The target is biotin--[acetyl-CoA-carboxylase] ligase from Bacteroidota.

Target sequence: METLFMGRNIIFLPRVNSTNSYAIEMLKNVNLAEGTVVHTAEQTNGKGQRGSVWNTEKTSNLTASLVIKPTFLNLKNQHYLYQISALACYDVLAELLDTSQFDIKIKWPNDILVNKQKVAGILIENHVTNSKLSWSVVGIGLNVNQTIFDEGFNASSLKLALGKEVDIDNVLQLLCKHFEKYYLQLKNNKFDQIKAEYLKHFFRLNNWMDFEIEGIVKTMYIAGVSDEGMLWLKDKNDRPYYMDVKQLKWLY

Starting minibinder: NKERFRAVLQNLLNHLKRKVRQLKDKIDGGDGDDDDDDTGLTIAELIQIAEQMIPEVKEELKQLDQQ

Here is the predicted structure of the unmutated complex.
């Protein structure tokens, strides 16, 4: 792997409650190098323990936390960390899947879909000191070899799409490569380029969709993301609405 | 432990220094304004970023040694 820093220190844990929590505790007690990756075969934090044979599935997916120190990034722009993380996941999937056969989309703010089914999710935890991002832990779950999902989850995996086992370590290497690519662009102030690429793959951009907003189903036009990273919607009268993730539910 | 974390930081520092030399050699060989890889950045921009990271890693090593 020819990265500058991403993935050059890898901490593998056979089992952990959360890779994000582990990385955060390590950062509190020791100074982890930027680009450290914490990954695990099994993450036990609050995942549904539904009496299924989850032990046979515990090494099925990529579960990783990427440690970065984005001190260059103004707090008002912290949402770009989700954009570059989503783009990295997109590029991993686009490298492994035939994009003429599979529709890969970024569903704002933190899901990546393949044929409208979730394949990856992102959870970023930021640490702010003196109004600066001193470190961020970028948690990424990417469904690699899992084939059985809880009833009602609209999810898929690389194995389900490809019909064969996929090497999780190879997926991690691709993730580090693509994440670093966008992180270096961000460090070089390529904000407009990053946002343009992010919107290119944005789920249902420039389309009308139903949302549940405060218990009411409303049909809204998806116009993009605001400069602050909010979901930018318009109603039938062309009035703008800027929504946080907690204010709506996608109905698709 | 502290010694393991120190080794990680030292290895990163050594790697960044090697990468800067490799990129600078490409500039001296006449390839300096080419896109070095898929980053969308020039070789000169990559050198600048790597050179900015080196003192940050050195400071982390200094802080670790002071603990």
């Amino acid at each position: 792997m020819e990265t500058l820093f991403m993935g050059r220190n890898i901490i593998f844990l056979p089992r952990v409650n959360s890779t994000n929590s582990y990385a955060i505790e390590m950062l509190k007690n020791v100074n982890l190098a930027e680009g450290t990756v914490v990954h695990t075969a099994e993450q036990t934090n609050g995942k549904g323990q539904r009496g299924s044979v989850w032990n046979t599935e515990k090494t099925s997916n990529l579960t990783a936390s990427l440690v970065i120190k984005p001190t260059f990034l103004n707090l008002k722009n912290q949402h770009y960390l989700y954009q570059i993380s989503a783009l990295a996941c997109y590029d991993v999937l686009a490298e492994l899947l035939d994009t003429s056969q599979f529709d890969i989309k970024i569903k704002w703010p933190n899901d990546i879909l393949v044929n409208k089914q979730k394949v990856a999710g992102i959870l970023i935890e930021n640490h702010v000191t003196n109004s600066k991002l001193s470190w961020s832990v970028v948690g990424i779950g990417l469904n690699v070899n899992q084939t059985i999902f809880d009833e009602g989850f609209n999810a898929s995996s690389l194995k389900l799409a490809l019909g064969k086992e996929v090497d999780i370590d190879n997926v991690l290497q691709l993730l580090c490569k693509h994440f670093e690519k966008y992180y270096l662009q961000l460090k070089n102030n390529k904000f407009d380029q990053i946002k343009a690429e992010y919107l290119k793959h944005f789920f249902r951009l420039n389309n009308w969709m139903d949302f549940e907003i405060e218990g009411i189903v409303k049909t809204m036009y998806i116009a993009g993301v605001s400069d602050e990273g909010m979901l930018w919607l318009k109603d039938k009268n062309d009035r703008p609405y800027y929504m946080d993730v907690k204010q709506l539910k996608w109905l698709y | 432990n502290k010694e393991r974390f120190r080794a990680v930081l030292q290895n990163l520092l050594n790697h960044l220094k090697r990468k800067v030399r490799q990129l600078k050699d490409k500039i001296d060989g006449g390839d300096g304004d080419d896109d070095d890889d898929d980053t969308g950045l020039t070789i000169a921009e990559l050198i600048q970023i790597a050179e900015q990271m080196i003192p940050e890693v050195k400071e982390e090593l200094k802080q670790l040694d002071q603990q």

All structures and effects here are computer predictions, with nothing measured in a lab.

The first trial makes binder edits H15Y, L16K and E60S. His15 hydrogen-bonds to target Thr3 and Arg8, Leu16 rests on target Leu4, and Glu60 forms a salt bridge with target Lys69. What is the predicted consequence for binding? A steep decline. No reliable pose emerges, so the damage cannot be traced to any one edit.

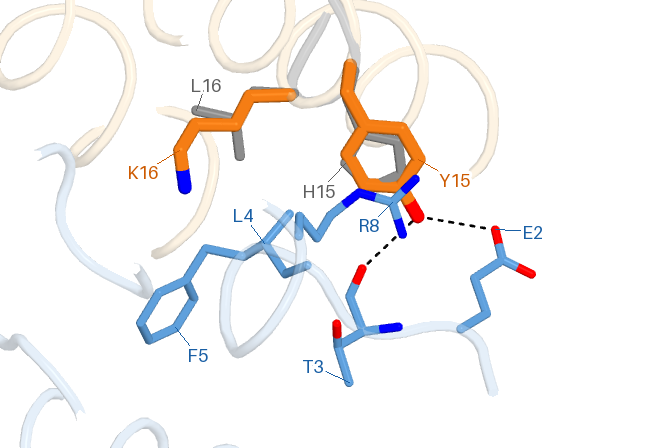
H15Y and L16K near target Thr3, Leu4 and Arg8, with old side chains gray, new ones orange and target residues blue. Each close-up shows one of several predicted models, with close polar atoms joined by dashes; the discussion ignores those that don't recur across predictions.

E45P, I49V and M53L alter the second helix, where Glu45 hydrogen-bonds to target Asn188, Ile49 meets target Leu184 and Lys187, and Met53 meets target Phe5. Should they go into affinity maturation? No; they seem to undermine predicted binding severely. The pose is again uncertain. Proline may disrupt the helix, though it is not tested alone.

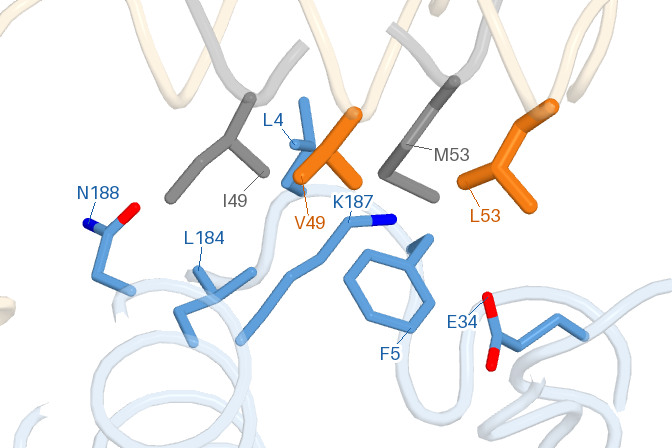
I49V and M53L near target Phe5, Leu184 and Lys187.

K26M, D37A and Q67R replace binder residues with no steady hold on the target. Is this variant predicted to bind more strongly than the incumbent? No, about equally. Arg67 only grazes target Asn29 to Asn31 and the others stay clear, so these positions probably matter little.

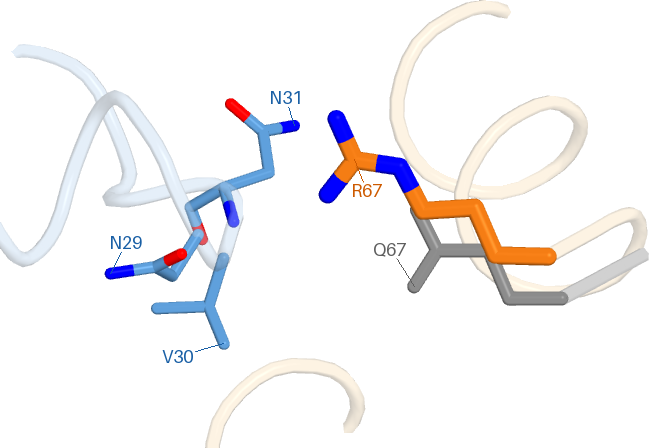
Q67R beside target Asn29, Val30 and Asn31.

F5L, E45Y and I49M change binder Phe5, which lies against target Val30 and Leu32, and Glu45 and Ile49, which face the target helix bearing Asn188. How does modelled binding respond? It declines. Tyr45 meets target Leu184 and Asn188 and Met49 keeps its partners, but Leu5 only skims the target. Binder His15 and Leu41 also lose some packing, suggesting a looser fit.

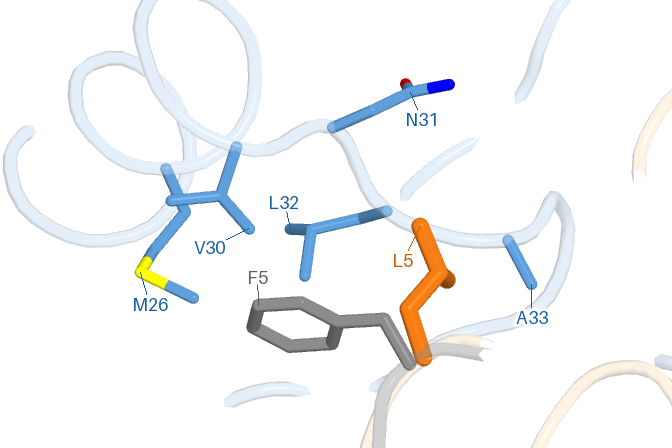
F5L beside target Val30, Leu32 and Ala33.

H15Y, L16R and E60K revisit the binder residues that touch target Arg8, Leu4 and Lys69, respectively. Are they worth keeping? No; predicted binding suffers greatly. Tyr15 lacks the hydrogen bond to target Arg8, and Arg16 leaves target Leu4 for the backbone of Glu34. Lys60 bonds to target Asn31 but brings positive charge near Lys69. Lost hydrophobic contact and repulsion could both contribute.

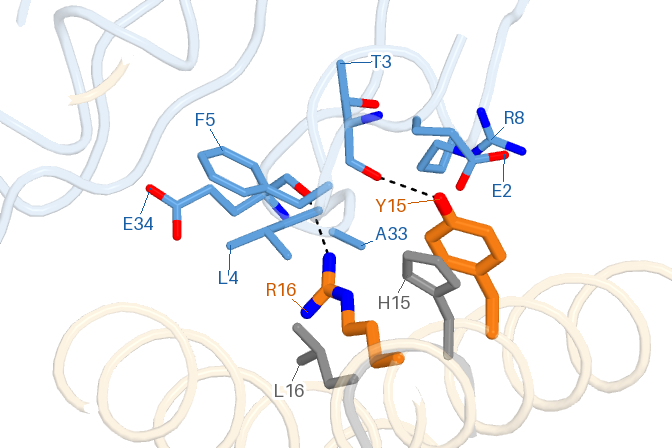
H15Y and L16R near target Leu4, Arg8 and Glu34.

F5E, D31G and I47L replace binder Phe5, against target Val30 and Leu32, plus a loop aspartate and a second-helix isoleucine that have no steady target contact. Is the variant a stronger binder in the model? Yes, and it becomes the incumbent, carrying all three edits forward. Glu5 merely brushes target Asn31 to Ala33, while Gly31 and Leu47 stay off the target, so their contacts do not explain the gain.

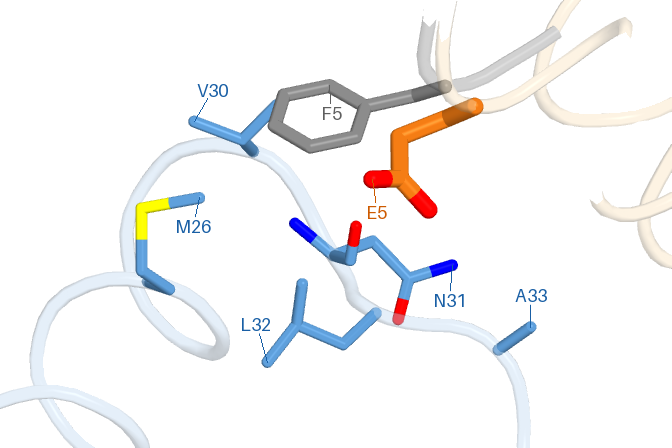
F5E beside target Val30, Asn31, Leu32 and Ala33.

K19E, D38N and E60M alter binder Lys19, on target Leu4; Asp38, which grazes target Lys177 and Lys181; and Glu60, paired with target Lys69. What happens to predicted binding? It falls. Glu19 keeps its contact but nears target Glu2, a like charge. Met60 touches target Asn31 without a salt bridge, and binder Glu56 loses its own to target Lys187. Poorer charge matching is a plausible cause.

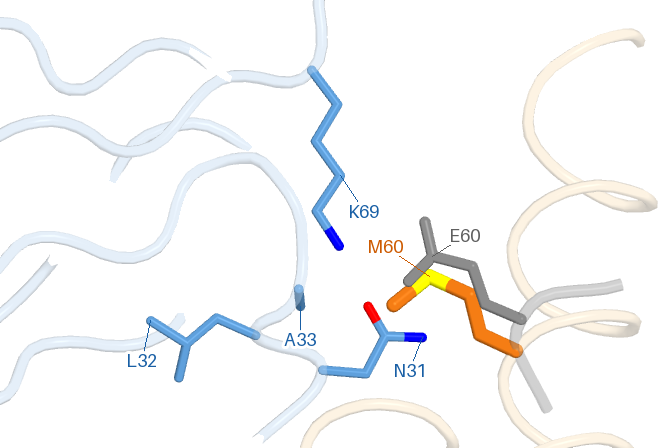
E60M near target Asn31 and Lys69.

E45K, I49Y and E60P come next. In the incumbent, Glu45 and Glu60 pair with target Lys190 and Lys69, while Ile49 sits against target Leu184, Lys187 and Asn188. Should these edits advance? No; they appear very harmful to modelled binding. Both salt bridges vanish, and Tyr49 hydrogen-bonds to target Asn188 but leaves Leu184. Proline may also strain the helix.

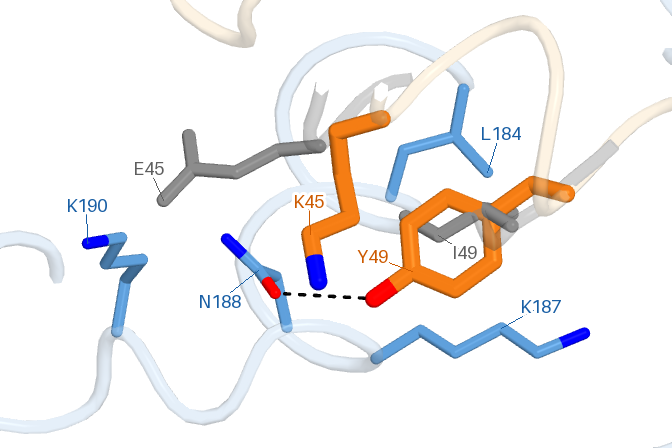
I49Y and E45K near target Leu184, Asn188 and Lys190.

L12P, D38Q and E45Y replace binder Leu12, on target Phe5; Asp38, at the interface's edge; and Glu45, bonded to target Asn188 and Lys190. Is stronger binding expected? No, far weaker. Pro12 touches target Ala33 instead and probably distorts the first helix. Gln38 stays marginal, and Tyr45 still reaches target Asn188 but cannot form the salt bridge.

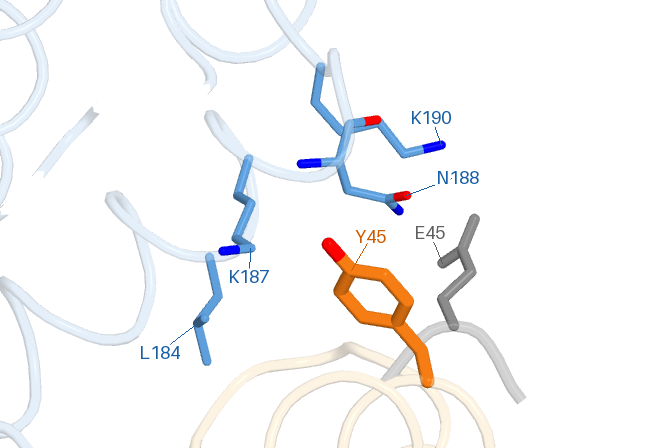
E45Y near target Asn188 and Lys190.

D34F, E51Q and M53F change two binder residues away from the target, plus Met53, which lies against target Leu4 and Phe5. Which way does predicted binding move? Down. Phe34 and Gln51 remain out of contact, and Phe53 keeps target Phe5 but gives up Leu4, which binder Ala50 now touches. A rigid ring may fit less well than flexible methionine.

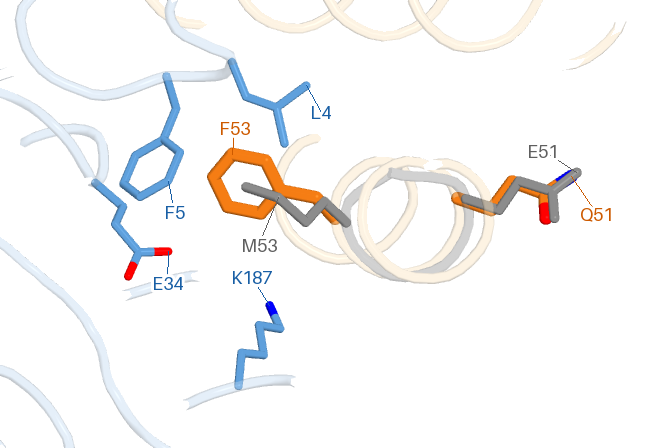
M53F and E51Q with target Leu4, Phe5 and Lys187.

N1S, E5R and D38G affect the binder's free first residue, Glu5 at the edge of target Asn31 to Ala33, and Asp38 near target Lys177 and Lys181. Do they belong in the next round? No; they seem to weaken predicted binding. Arg5 settles against target Val30, Gly38 only brushes target Lys181, and binder Ile49 loses target Asn188. These small shifts offer no clear cause.

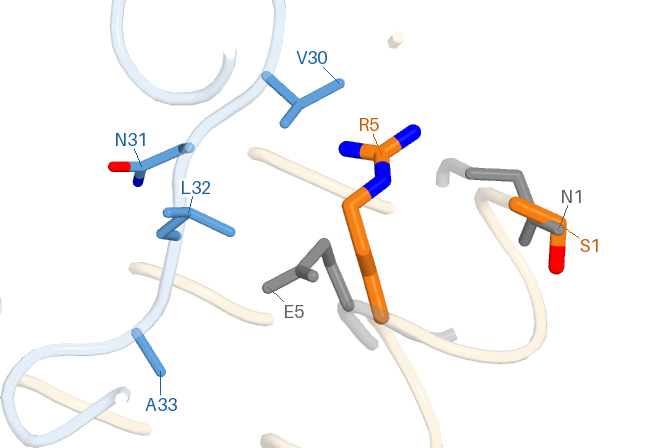
E5R and N1S with target Val30 to Ala33.

L16W, I49V and E60D alter binder Leu16, on target Leu4; Ile49, on target Leu184, Lys187 and Asn188; and Glu60, paired with target Lys69. Is the variant predicted to outdo the incumbent? Yes, and it takes over with all three edits. Trp16 covers target Leu4 and Phe5, Val49 keeps its partners, and Asp60 retains the salt bridge while hydrogen-bonding to target Asn31. The larger hydrophobic surface and shorter acid may both help, though neither is isolated. Valine also appeared in the second trial, so it guarantees nothing.

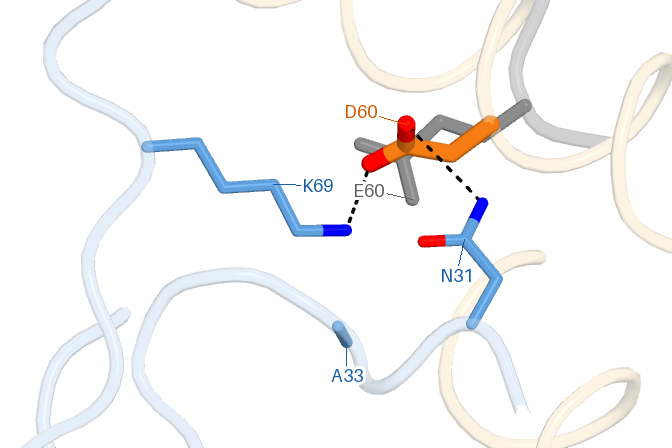
E60D near target Asn31, Ala33 and Lys69.

G32P, V49T and E56D change a binder loop glycine away from the target, Val49 against target Leu184, Lys187 and Asn188, and Glu56, paired with target Lys187. What is the modelled effect on binding? A decline. Asp56 keeps the salt bridge and Pro32 stays clear. Thr49 hydrogen-bonds to target Asn188 but loses Leu184, perhaps because its hydroxyl suits that hydrophobic neighbor poorly.

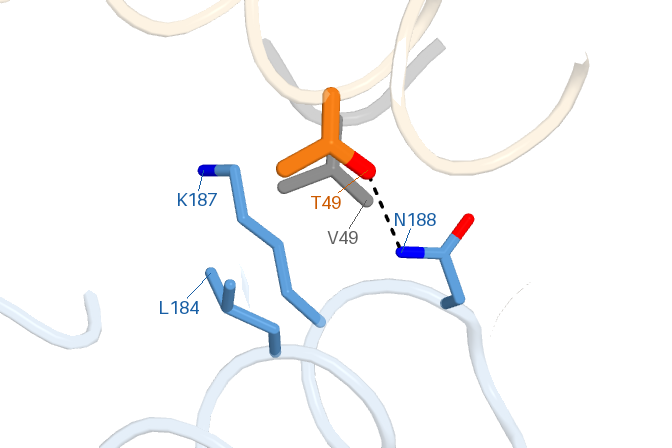
V49T near target Leu184, Lys187 and Asn188.

D25R, V49T and Q67R combine the same valine edit with changes at binder Asp25 and Gln67, neither in steady target contact. Should this set be adopted? No; it seems to lower predicted affinity. Arg25 stays clear, Arg67 hardly reaches the target, and Thr49 again leaves target Leu184. Q67R was earlier part of a neutral set, which strengthens suspicion of threonine.

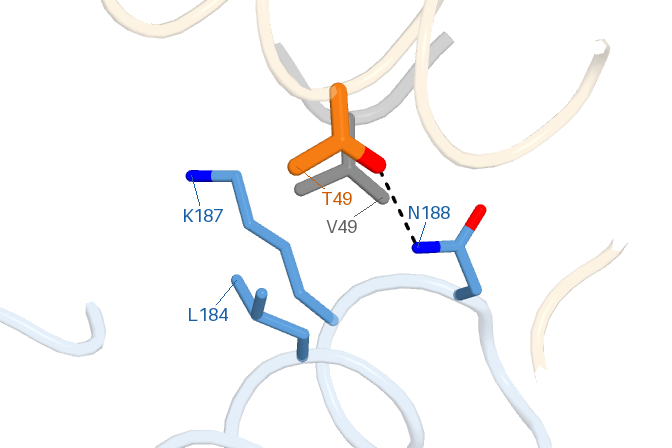
V49T beside target Leu184 and Asn188.

N1Y, L9I and K19G replace the binder's free Asn1, Leu9 on target Ala33, and Lys19 on target Leu4. Does the model favor this variant over the incumbent? No, it is predicted to bind more weakly. Tyr1 stays clear and Ile9 keeps its partner, but Gly19 has no side chain to reach target Leu4. Glycine may also loosen the first helix.

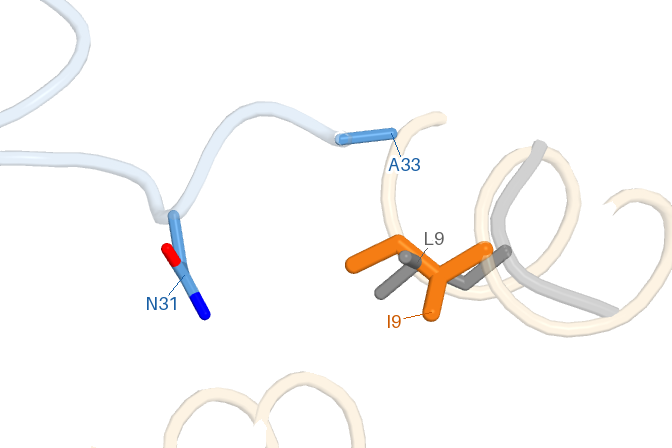
L9I near target Asn31 and Ala33.

R4E, V49T and Q63E alter binder Arg4, hydrogen-bonded to target Asn9; Val49, against the target helix; and Gln63, which skims target Asn31. What follows for predicted binding? A drop. Glu4 loses the hydrogen bond, Glu63 stays peripheral, and Thr49 once more abandons target Leu184. Every threonine variant loses ground, suggesting that its hydrogen bond to target Asn188 is a poor trade, although other edits always accompany it.

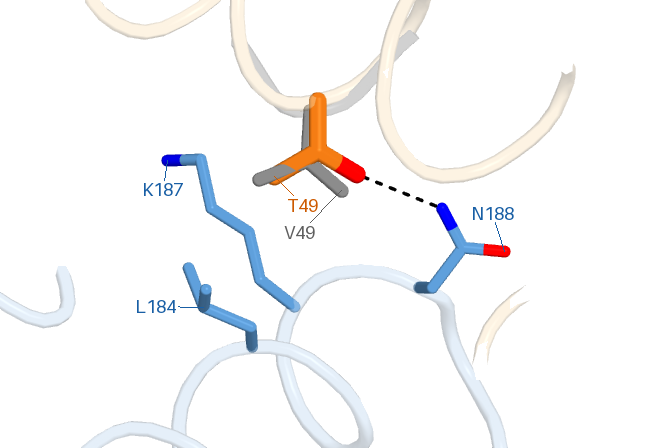
V49T with target Leu184, Lys187 and Asn188.

The best design carries F5E, L16W, D31G, I47L, I49V and E60D, and is predicted to bind far better than the start, with a confidently modelled interface.

Final sequence: NKERERAVLQNLLNHWKRKVRQLKDKIDGGGGDDDDDDTGLTIAELLQVAEQMIPEVKEDLKQLDQQ

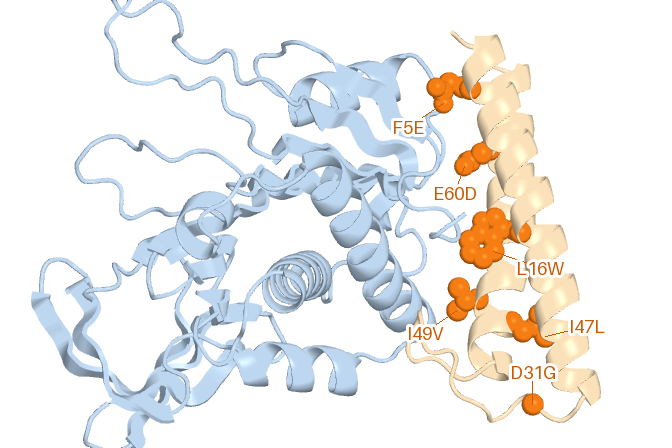
The final complex, with the target pale blue, the binder pale orange and side chains changed from the start as orange spheres.

The predictions favor hydrophobic cover for target Leu4 and Phe5, supplied by binder Leu12 and Trp16, with His15 and Lys19 alongside. They also favor binder Leu41 and a compact nonpolar residue at position 49 against target Leu184 and Asn188. Acids at binder positions 45, 56 and 60 match target Lys190, Lys187 and Lys69, with Asp60 also engaging target Asn31, while binder Arg4 bonds to target Asn9. Binder position 5 need not be aromatic.

Because every trial combines edits, the cautions are inferences. The predictions argue against proline in the helices, positive charge at binder position 16, threonine or tyrosine at 49, glycine or glutamate at 19, and giving up the acids at 45 and 60.